Remodeling a nanobody against ribosomal protein uL29c

The target was large ribosomal subunit protein uL29c from Nemaliophycidae, possibly just one domain of it: MKILSSSTIRTLDSKQIQVEIVNLKKILFDFRLKQATRQSIKPHLIQMYKRQLARVMTIEHQQNIGKNLST

The starting nanobody (VHH) was: QVQLVESGGGSVQAGGSLRLSCAASGSISSIRTMAWFRQAPGKGREGVAVIDSNGNYVDAVKGRFTISQDNAKNTLYLQMNSLKPEDTAMYYCAAAGLLFALGSSFSDENFLYWGQGTQVTVSS

Predicted starting complex, target first:
Amino acid sequence: MKILSSSTIRTLDSKQIQVEIVNLKKILFDFRLKQATRQSIKPHLIQMYKRQLARVMTIEHQQNIGKNLST
Amino acid sequence: QVQLVESGGGSVQAGGSLRLSCAASGSISSIRTMAWFRQAPGKGREGVAVIDSNGNYVDAVKGRFTISQDNAKNTLYLQMNSLKPEDTAMYYCAAAGLLFALGSSFSDENFLYWGQGTQVTVSS
Repeated sequence: MKILSSSTIRTLDSKQIQVEIVNLKKILFDFRLKQATRQSIKPHLIQMYKRQLARVMTIEHQQNIGKNLST
Repeated sequence: QVQLVESGGGSVQAGGSLRLSCAASGSISSIRTMAWFRQAPGKGREGVAVIDSNGNYVDAVKGRFTISQDNAKNTLYLQMNSLKPEDTAMYYCAAAGLLFALGSSFSDENFLYWGQGTQVTVSS
């Protein structure tokens, strides 16, 4: 089972992208709380969610540039 | 934080049926994918069925087990029919905050939240 690729994420509309960003940030905030309270979290999960958030935010930025119709 | 609690396990004769439930609570709006796993004694944990928030699903025990969910009650179900002694295992509910390309195999490594498990025992 593989996480959704960048090309698949680009097929989502802007509302779906915003929802994903909010949800990923909530999960990563929970990770920071667990680390601050010394609870164990598998490191590969942290990296999976960090990488996905960065990917989705990059795609959001690319979509915003496209809406402005750069020459 | 997401909490998962399984219920509905027990002992049943071969050929019988059980319905497992998994109640989710906490930050459940972040859940995108849910699954059932099982682990028999001396074996690794294996995926049984997976469903995502878009309604896509895959099951590994085709024709006998059905995954479903009730979003109003935040509950995941596994309907298990035609049970066999080899279905005896600890069954786990799991959840992830990511969407995946659902395939014929799914790994427990991808799931962030886990329940305590419920025992299913099928006697011949």

The site took in the target's N-terminal stretch, from Met1 to Ser5, and helical surfaces bearing Glu20, Ile27, Phe31, His44, Met48 and Tyr49. The nanobody met it mainly through CDR3, with help from CDR1.

All structures and effects here were computed from predicted interfaces, and none was measured. Numbering runs sequentially along each chain, without an antibody scheme. Replaced residues always belong to the binder, and the partners they touch to the target. Each variant was built on and compared with the parent sequence, meaning the best design up to that point.

1. Asn54 to Tyr in CDR2 was paired with Asn110 to Asp in CDR3. Asn54 had no regular partner, while Asn110 hydrogen-bonded to the Met1 backbone and lay against Met48. When the pair was modeled, the complex was stabilized, and this became the parent sequence. In a shifted pose, Tyr54 reached Thr8 and Leu12 and hydrogen-bonded to Glu20, while Asp110 kept only the Met48 contact. Tyrosine's long ring and hydroxyl plausibly suited this partly greasy, partly charged patch, though either replacement could have contributed.

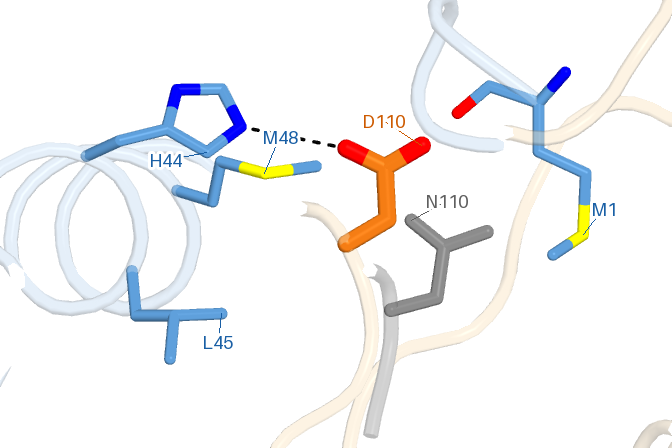
Asn110 to Asp beside target Met1, His44, Leu45 and Met48, with the old side chain gray, the new one orange and target residues blue. The close-ups each come from a single predicted structure, whose polar contacts are dashed; only those that persist from model to model count as bonds in the text.

2. Next came Ser30 to Lys in CDR1, with Leu98 to Val and Ala101 to Glu in CDR3. Ser30 touched Ile27 and bonded to Asn23 through its backbone, Leu98 contacted Leu4, Met48, Tyr49 and Gln52, and Ala101 paired backbones with Ile3. Predicted engagement with the target intensified, and all three were carried forward. Lys30 kept Ile27 and formed a salt bridge with the target's Asp30, while Val98 settled against Leu24, Tyr49 and Gln52. Glu101 paired backbones with Lys2, rested against Leu4 and hydrogen-bonded to Ser5 and Thr8. The added polar pairings probably helped, since a carboxylate readily accepts bonds from hydroxyls and backbone amides.

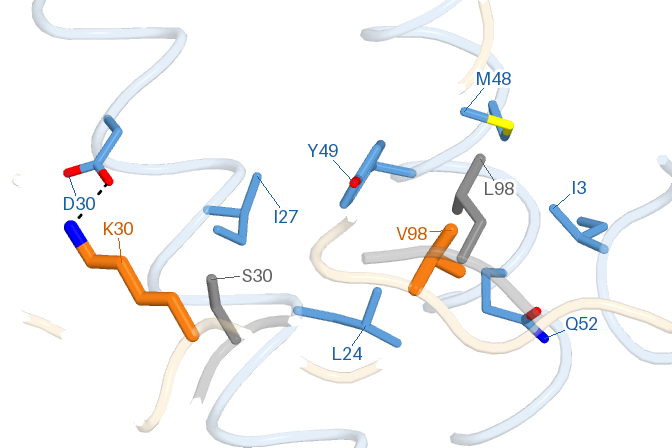
Leu98 to Val and Ser30 to Lys, with target Leu24, Ile27, Asp30, Tyr49 and Gln52.

3. Phe106 to Val, Ser107 to Met and Phe111 to Leu all fell in CDR3. Both phenylalanines lay against Met1, and Ser107 had no lasting contact. In the model, these appeared to leave the binder much worse at binding, so the parent sequence stayed. No reliable pose emerged. Aromatic rings make good partners for methionine, and the smaller side chains may have left it poorly covered.

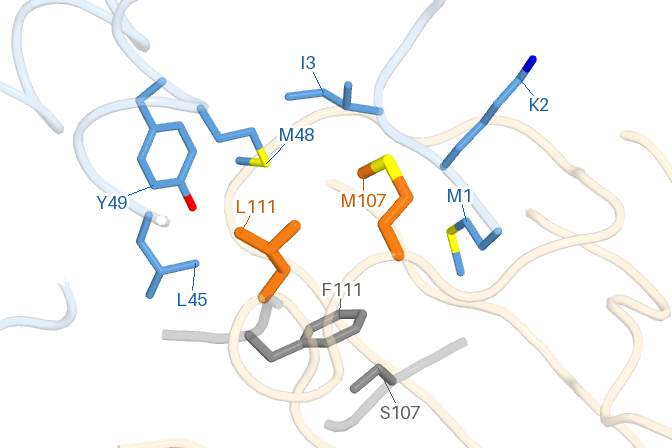
Phe111 to Leu and Ser107 to Met near target Met1, Ile3, Leu45 and Met48.

4. This variant combined Ser29 to Ile, Leu99 to Glu and Ser105 to Trp. The backbone of Ser29 bonded to Asn23, Leu99 touched Leu4 and Glu20, and Ser105 grazed Met1. The modeled complex was strongly destabilized, and the set was dropped. Its arrangement was too uncertain to read, but a carboxylate between a leucine and the target's own Glu20 would be an awkward fit.

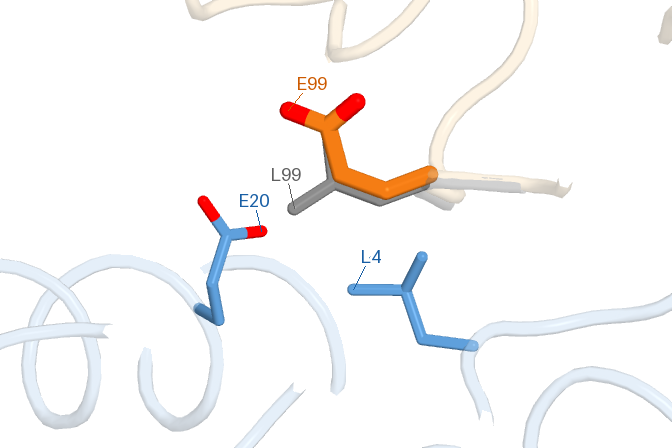
Leu99 to Glu, laid onto the parent's pose, with target Leu4 and Glu20.

5. Ser107 to Arg accompanied Asp110 to Glu. Ser107 was free of steady contacts, and in the current parent Asp110 hydrogen-bonded to the Met1 backbone. Engagement was predicted to fade, and neither was kept. Arg107 found no partner, while Glu110 only brushed Met1, Leu45 and Met48. With the charge at 110 unchanged, the extra methylene may have carried the carboxylate past its hydrogen-bonding position.

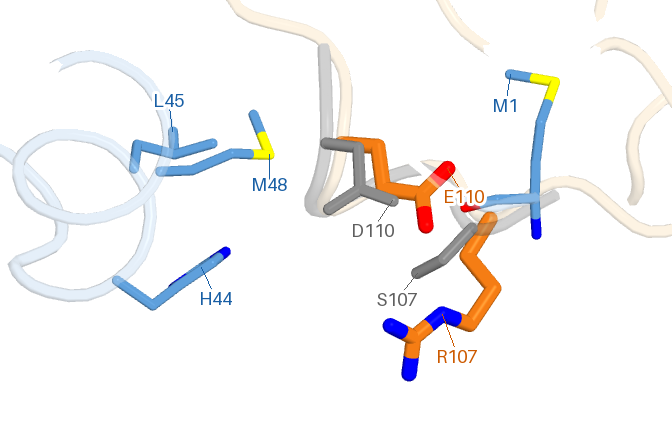
Asp110 to Glu and Ser107 to Arg, with target Met1, His44, Leu45 and Met48.

6. Gly97 to Ser was tried with Leu112 to Ile. The Gly97 backbone bonded to Tyr49, and Leu112 nestled among Ile27, Phe31, Leu45 and Tyr49. Modeled binding was far worse, and the parent sequence stood. The model could not place the binder with confidence. Although both changes look mild, a side chain at 97 could crowd the backbone bond, and isoleucine's earlier branch could spoil the hydrophobic fit.

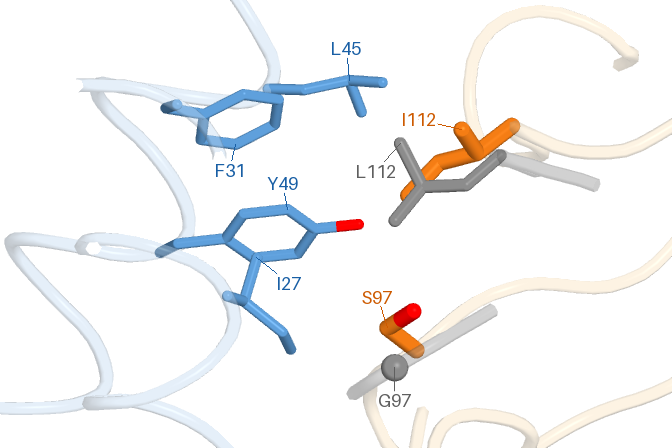
Leu112 to Ile and Gly97 to Ser, with target Ile27, Phe31, Leu45 and Tyr49.

7. Arg32 to Asn, Tyr54 to Asn and Glu109 to Leu spanned all three CDRs. Arg32 touched Asn23 and formed a salt bridge with Glu20, Tyr54 contacted Leu12 and Gln16 and bonded to Glu20, and the Glu109 backbone bonded to His44. When modeled, the complex was greatly destabilized, and the variant was set aside. No dependable pose remained, perhaps because both of Glu20's polar partners had been shortened at once.

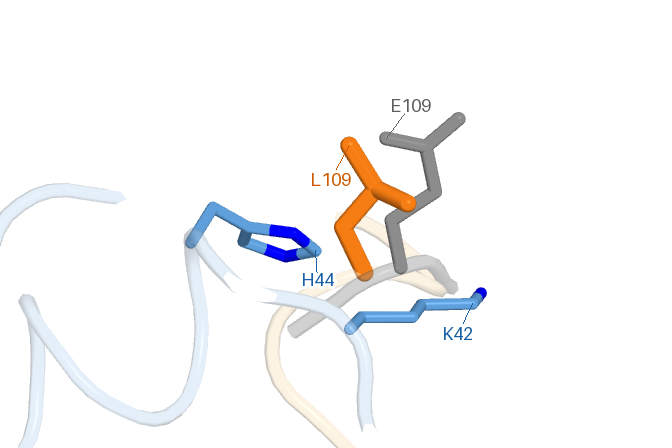
Glu109 to Leu, overlaid on the parent's pose, beside target Lys42 and His44.

8. Gly97 to Arg was combined with Glu101 to Leu. Gly97 supplied the backbone bond to Tyr49, and Glu101 engaged Lys2, Leu4, Ser5 and Thr8. Computed engagement weakened, so the parent sequence was retained. The binder took a different pose, with Leu101 against Ile27 and Asp30, and Arg97 just skimming Gln16. Leucine cannot make glutamate's side-chain hydrogen bonds, and arginine is far bulkier than glycine, so either could have prompted the move.

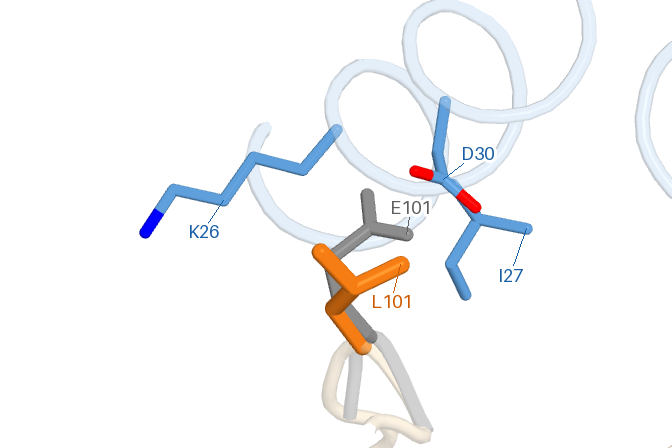
Glu101 to Leu, with the old binder laid onto the new pose, near target Lys26, Ile27 and Asp30.

9. The replacements here were Ser29 to Tyr, Val50 to Lys and Val98 to Ser. Ser29 bonded to Asn23 through its backbone, Val50 lightly touched Met1, and Val98 sat against Leu24, Tyr49 and Gln52. The model made this a much poorer binder, and it went no further. Without a trustworthy pose, one can only suggest that polar side chains suited the greasy surroundings of the two valines badly.

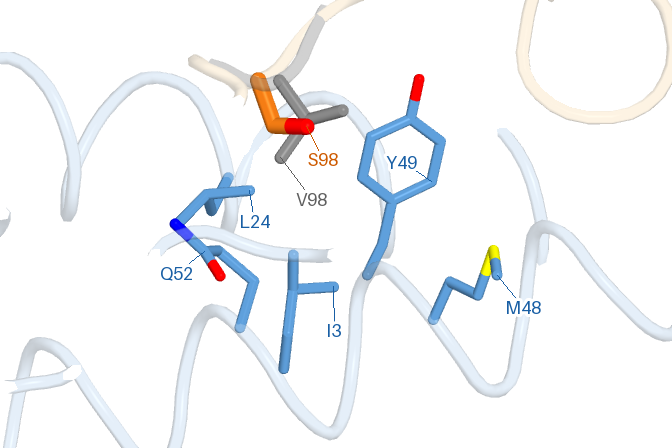
Val98 to Ser among target Ile3, Leu24, Met48, Tyr49 and Gln52.

10. Tyr54 to Asn returned alongside Glu101 to Thr and Asp110 to Met. The old residues hydrogen-bonded to Glu20, to Ser5 and Thr8, and to the Met1 backbone, respectively. The predicted complex was severely destabilized, and the changes were discarded. No clear placement was found. Shorter side chains at 54 and 101 and a nonpolar one at 110 probably could not sustain those bonds.

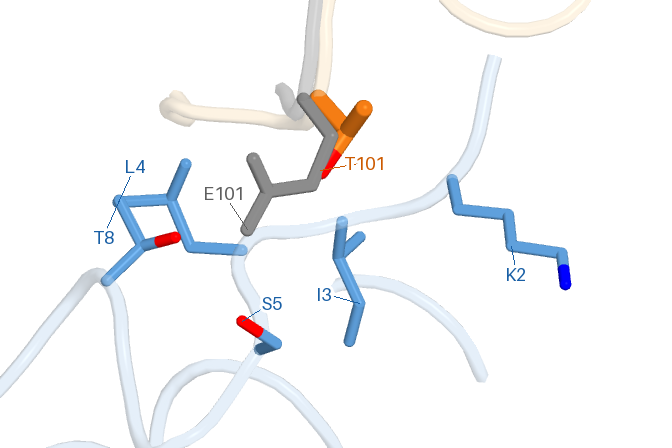
Glu101 to Thr, superimposed on the parent's pose, with target Lys2, Leu4, Ser5 and Thr8.

11. Lys30 to Ser and Tyr54 to Asn restored starting residues, and Phe100 to Val joined them. Lys30 paired with the target's Asp30, Tyr54 touched Leu12, Gln16 and Glu20, and Phe100 lay against Met1, Lys2, Ile3 and Met48. Predicted engagement faded sharply, leaving the parent sequence in place. The pose was unresolved. Besides undoing earlier contacts, the variant removed a ring bridging the target's N-terminus and a helix, a gap valine seemed too small to span.

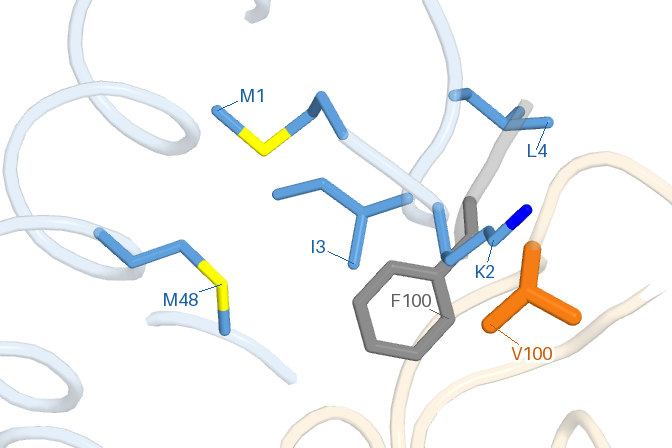
Phe100 to Val, with target Met1, Lys2, Ile3, Leu4 and Met48.

12. Ser29 to Tyr was paired with Gly97 to Phe. Both old residues bonded through their backbones, to Asn23 and Tyr49 respectively. In the model, binding appeared far worse, and the pair was not adopted. No convincing pose came out. Where the backbone approaches the target so closely, there may be little room for a ring.

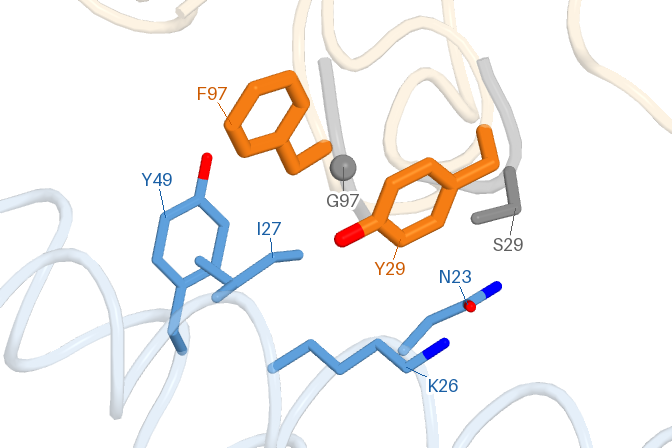
Gly97 to Phe and Ser29 to Tyr, with target Asn23, Lys26, Ile27 and Tyr49.

13. Val50 to Met went in with Leu112 to Trp. Val50 grazed Met1, and Leu112 occupied the patch formed by Ile27, Phe31, Leu45 and Tyr49. Modeling showed a heavily destabilized complex, and the parent sequence was kept. Met50 rested against Met1, while Trp112 retained Phe31 and Leu45 but traded Ile27 and Tyr49 for Ile41 and Lys42. The binder's Lys30 also lost Ile27, and its Arg32 lost Asn23. The indole may have been too large for leucine's place, loosening CDR1 nearby.

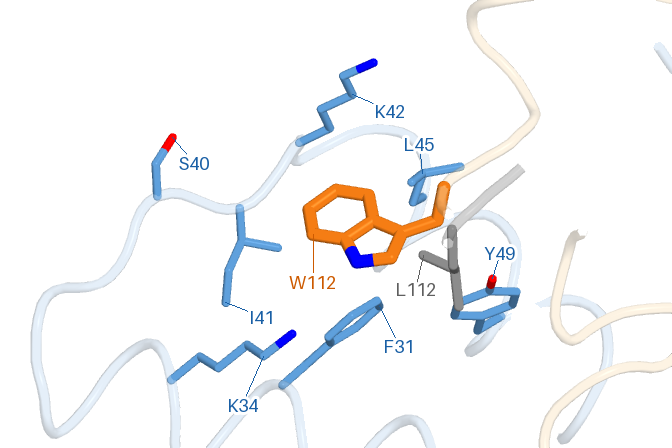
Leu112 to Trp, with target Phe31, Ile41, Lys42, Leu45 and Tyr49.

14. Leu99 to Tyr, Phe106 to Tyr and Asp110 to Gly were made together. Leu99 touched Leu4 and Glu20, Phe106 leaned on Met1, and Asp110 bonded to that residue's backbone. Engagement was expected to fall steeply, and none was carried forward. Tyr99 moved to Ser5 and Thr8, Tyr106 lost steady contact, and the Gly110 backbone bonded to Tyr49. The binder's Tyr54 also lost its bond to Glu20, and Phe100 left Met48. The new contacts apparently did not make up for this disturbance.

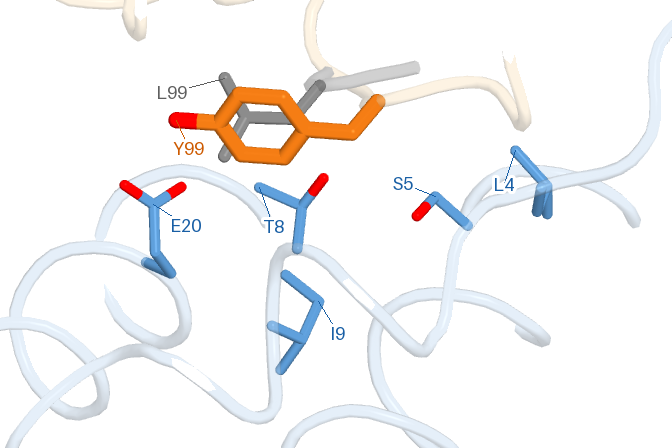
Leu99 to Tyr near target Leu4, Ser5, Thr8 and Glu20.

15. Ser29 to Glu was combined with Tyr54 to Gln. Ser29 made its backbone bond to Asn23, and Tyr54 reached Leu12, Gln16 and Glu20. The pair left the binder worse at binding in the model and was dropped. Glu29 preserved the backbone bond, but Gln54 found no stable partner, and the binder's Glu101 lost its bond to Thr8. This suggested that a polar tip alone could not substitute for tyrosine's ring.

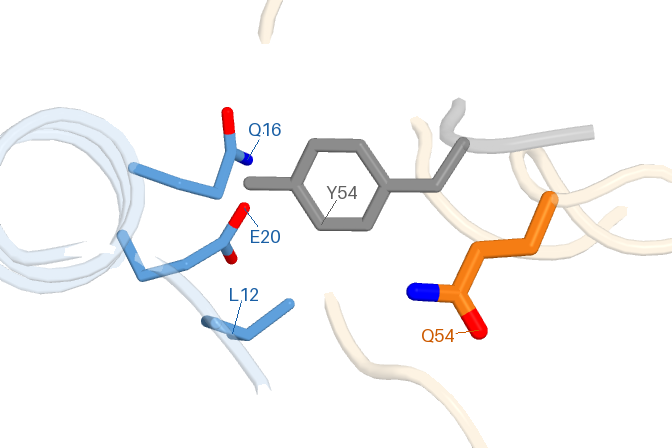
Tyr54 to Gln, with target Leu12, Gln16 and Glu20.

16. This variant carried Tyr57 to Arg in CDR2, with Gly103 to Ser and Glu109 to Asp in CDR3. Tyr57 had no consistent contact, Gly103 brushed Met1, and the Glu109 backbone bonded to His44. When these were modeled, the complex was stabilized, giving a new parent sequence. Asp109 formed a salt bridge with Lys42, while Arg57 stayed unengaged and Ser103 still only brushed Met1. The shorter acid may have been better placed for the lysine, though indirect effects of the other two could not be excluded.

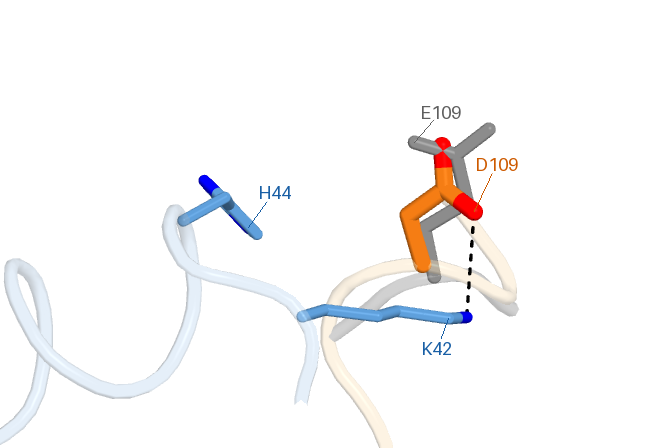
Glu109 to Asp beside target Lys42 and His44.

17. Leu99 to Asp, Phe106 to Trp and Asp110 to Lys followed. Leu99 contacted Leu4 and Glu20, Phe106 touched Met1, and Asp110 now bonded to His44 as well as the Met1 backbone while resting against Met48. Predicted engagement dropped drastically, so the parent sequence held. The binder had no well-defined pose. An acid near Glu20 could be repelled, and lysine cannot accept hydrogen bonds as aspartate does.

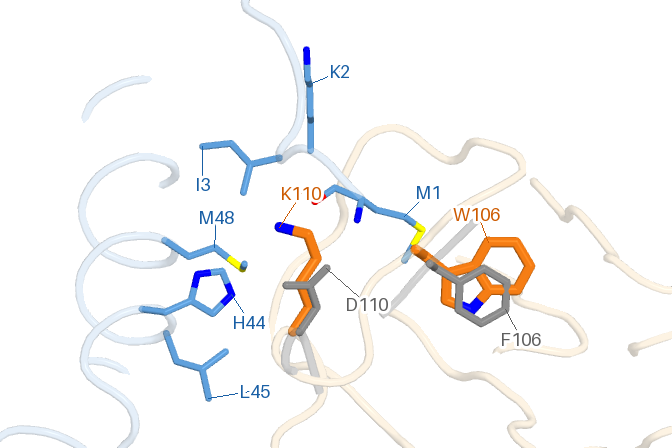
Asp110 to Lys and Phe106 to Trp, laid onto the parent's pose, with target Met1, His44, Leu45 and Met48.

18. Leu99 to Met was paired with Leu102 to Val. Leu99 lay against Leu4 and Glu20, and Leu102 made glancing contact with Met1. In the model, the binder appeared much worse at binding, and neither replacement was retained. Met99 kept both partners and added a backbone bond to Leu4, while Val102 still grazed Met1. The binder's Tyr54 lost Gln16 and its bond to Glu20, but gains elsewhere meant the contacts did not clearly explain so large a drop.

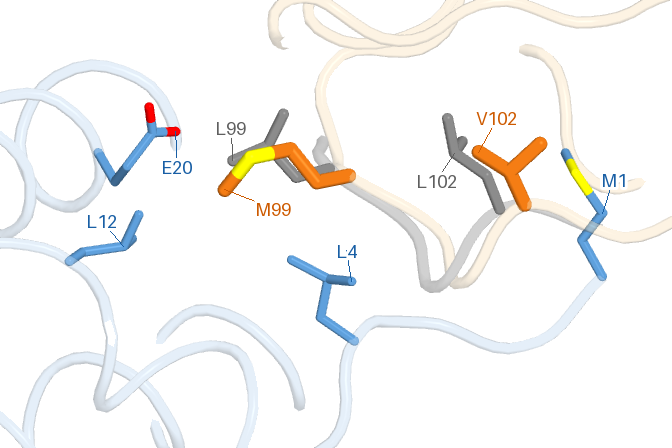
Leu99 to Met and Leu102 to Val, with target Met1, Leu4, Leu12 and Glu20.

The best design was variant 16, which accumulated the replacements of variants 1, 2 and 16. It had a confidently modeled interface and was predicted to bind far better than the start: QVQLVESGGGSVQAGGSLRLSCAASGSISKIRTMAWFRQAPGKGREGVAVIDSYGNRVDAVKGRFTISQDNAKNTLYLQMNSLKPEDTAMYYCAAAGVLFELSSSFSDDDFLYWGQGTQVTVSS

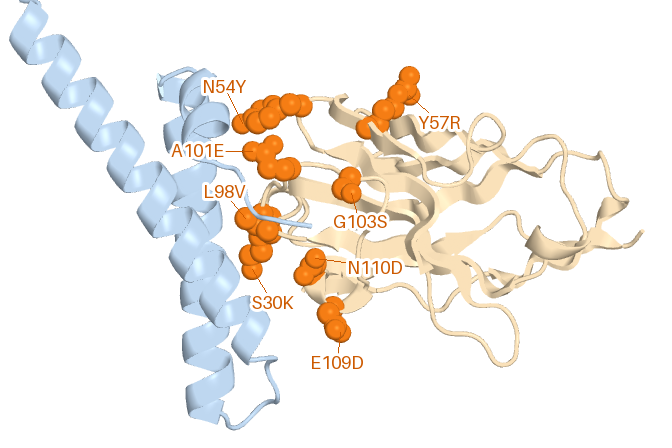
The whole final complex, with the target pale blue, the binder pale orange and side chains that differ from the start as orange spheres.

No replacement was tested alone, so the preferences for individual positions are inferences. The predictions favored a hydrophobic CDR3 surface: phenylalanines at binder positions 100, 106 and 111 around the target's Met1, Val98 against Leu24 and Tyr49, Leu99 against Leu4, and Leu112 against Phe31, Leu45 and Tyr49. Glycine was preferred at 97, where the backbone met Tyr49.

Around that surface, they favored polar side chains of the appropriate charge and reach. The binder's Lys30 paired with the target's Asp30, Arg32 and Tyr54 with Glu20, Glu101 with Ser5 and Thr8, Asp109 with Lys42, and Asp110 with His44 and the Met1 backbone.

The predictions argued against adding a side chain at 97, placing an acid at 99, shrinking the aromatic residues, or disturbing Tyr54's bond to Glu20. Even conservative replacements at 99, 106, 110 and 112 appeared only in variants with weaker predicted binding, so side-chain shape and length seemed to matter as much as chemical class.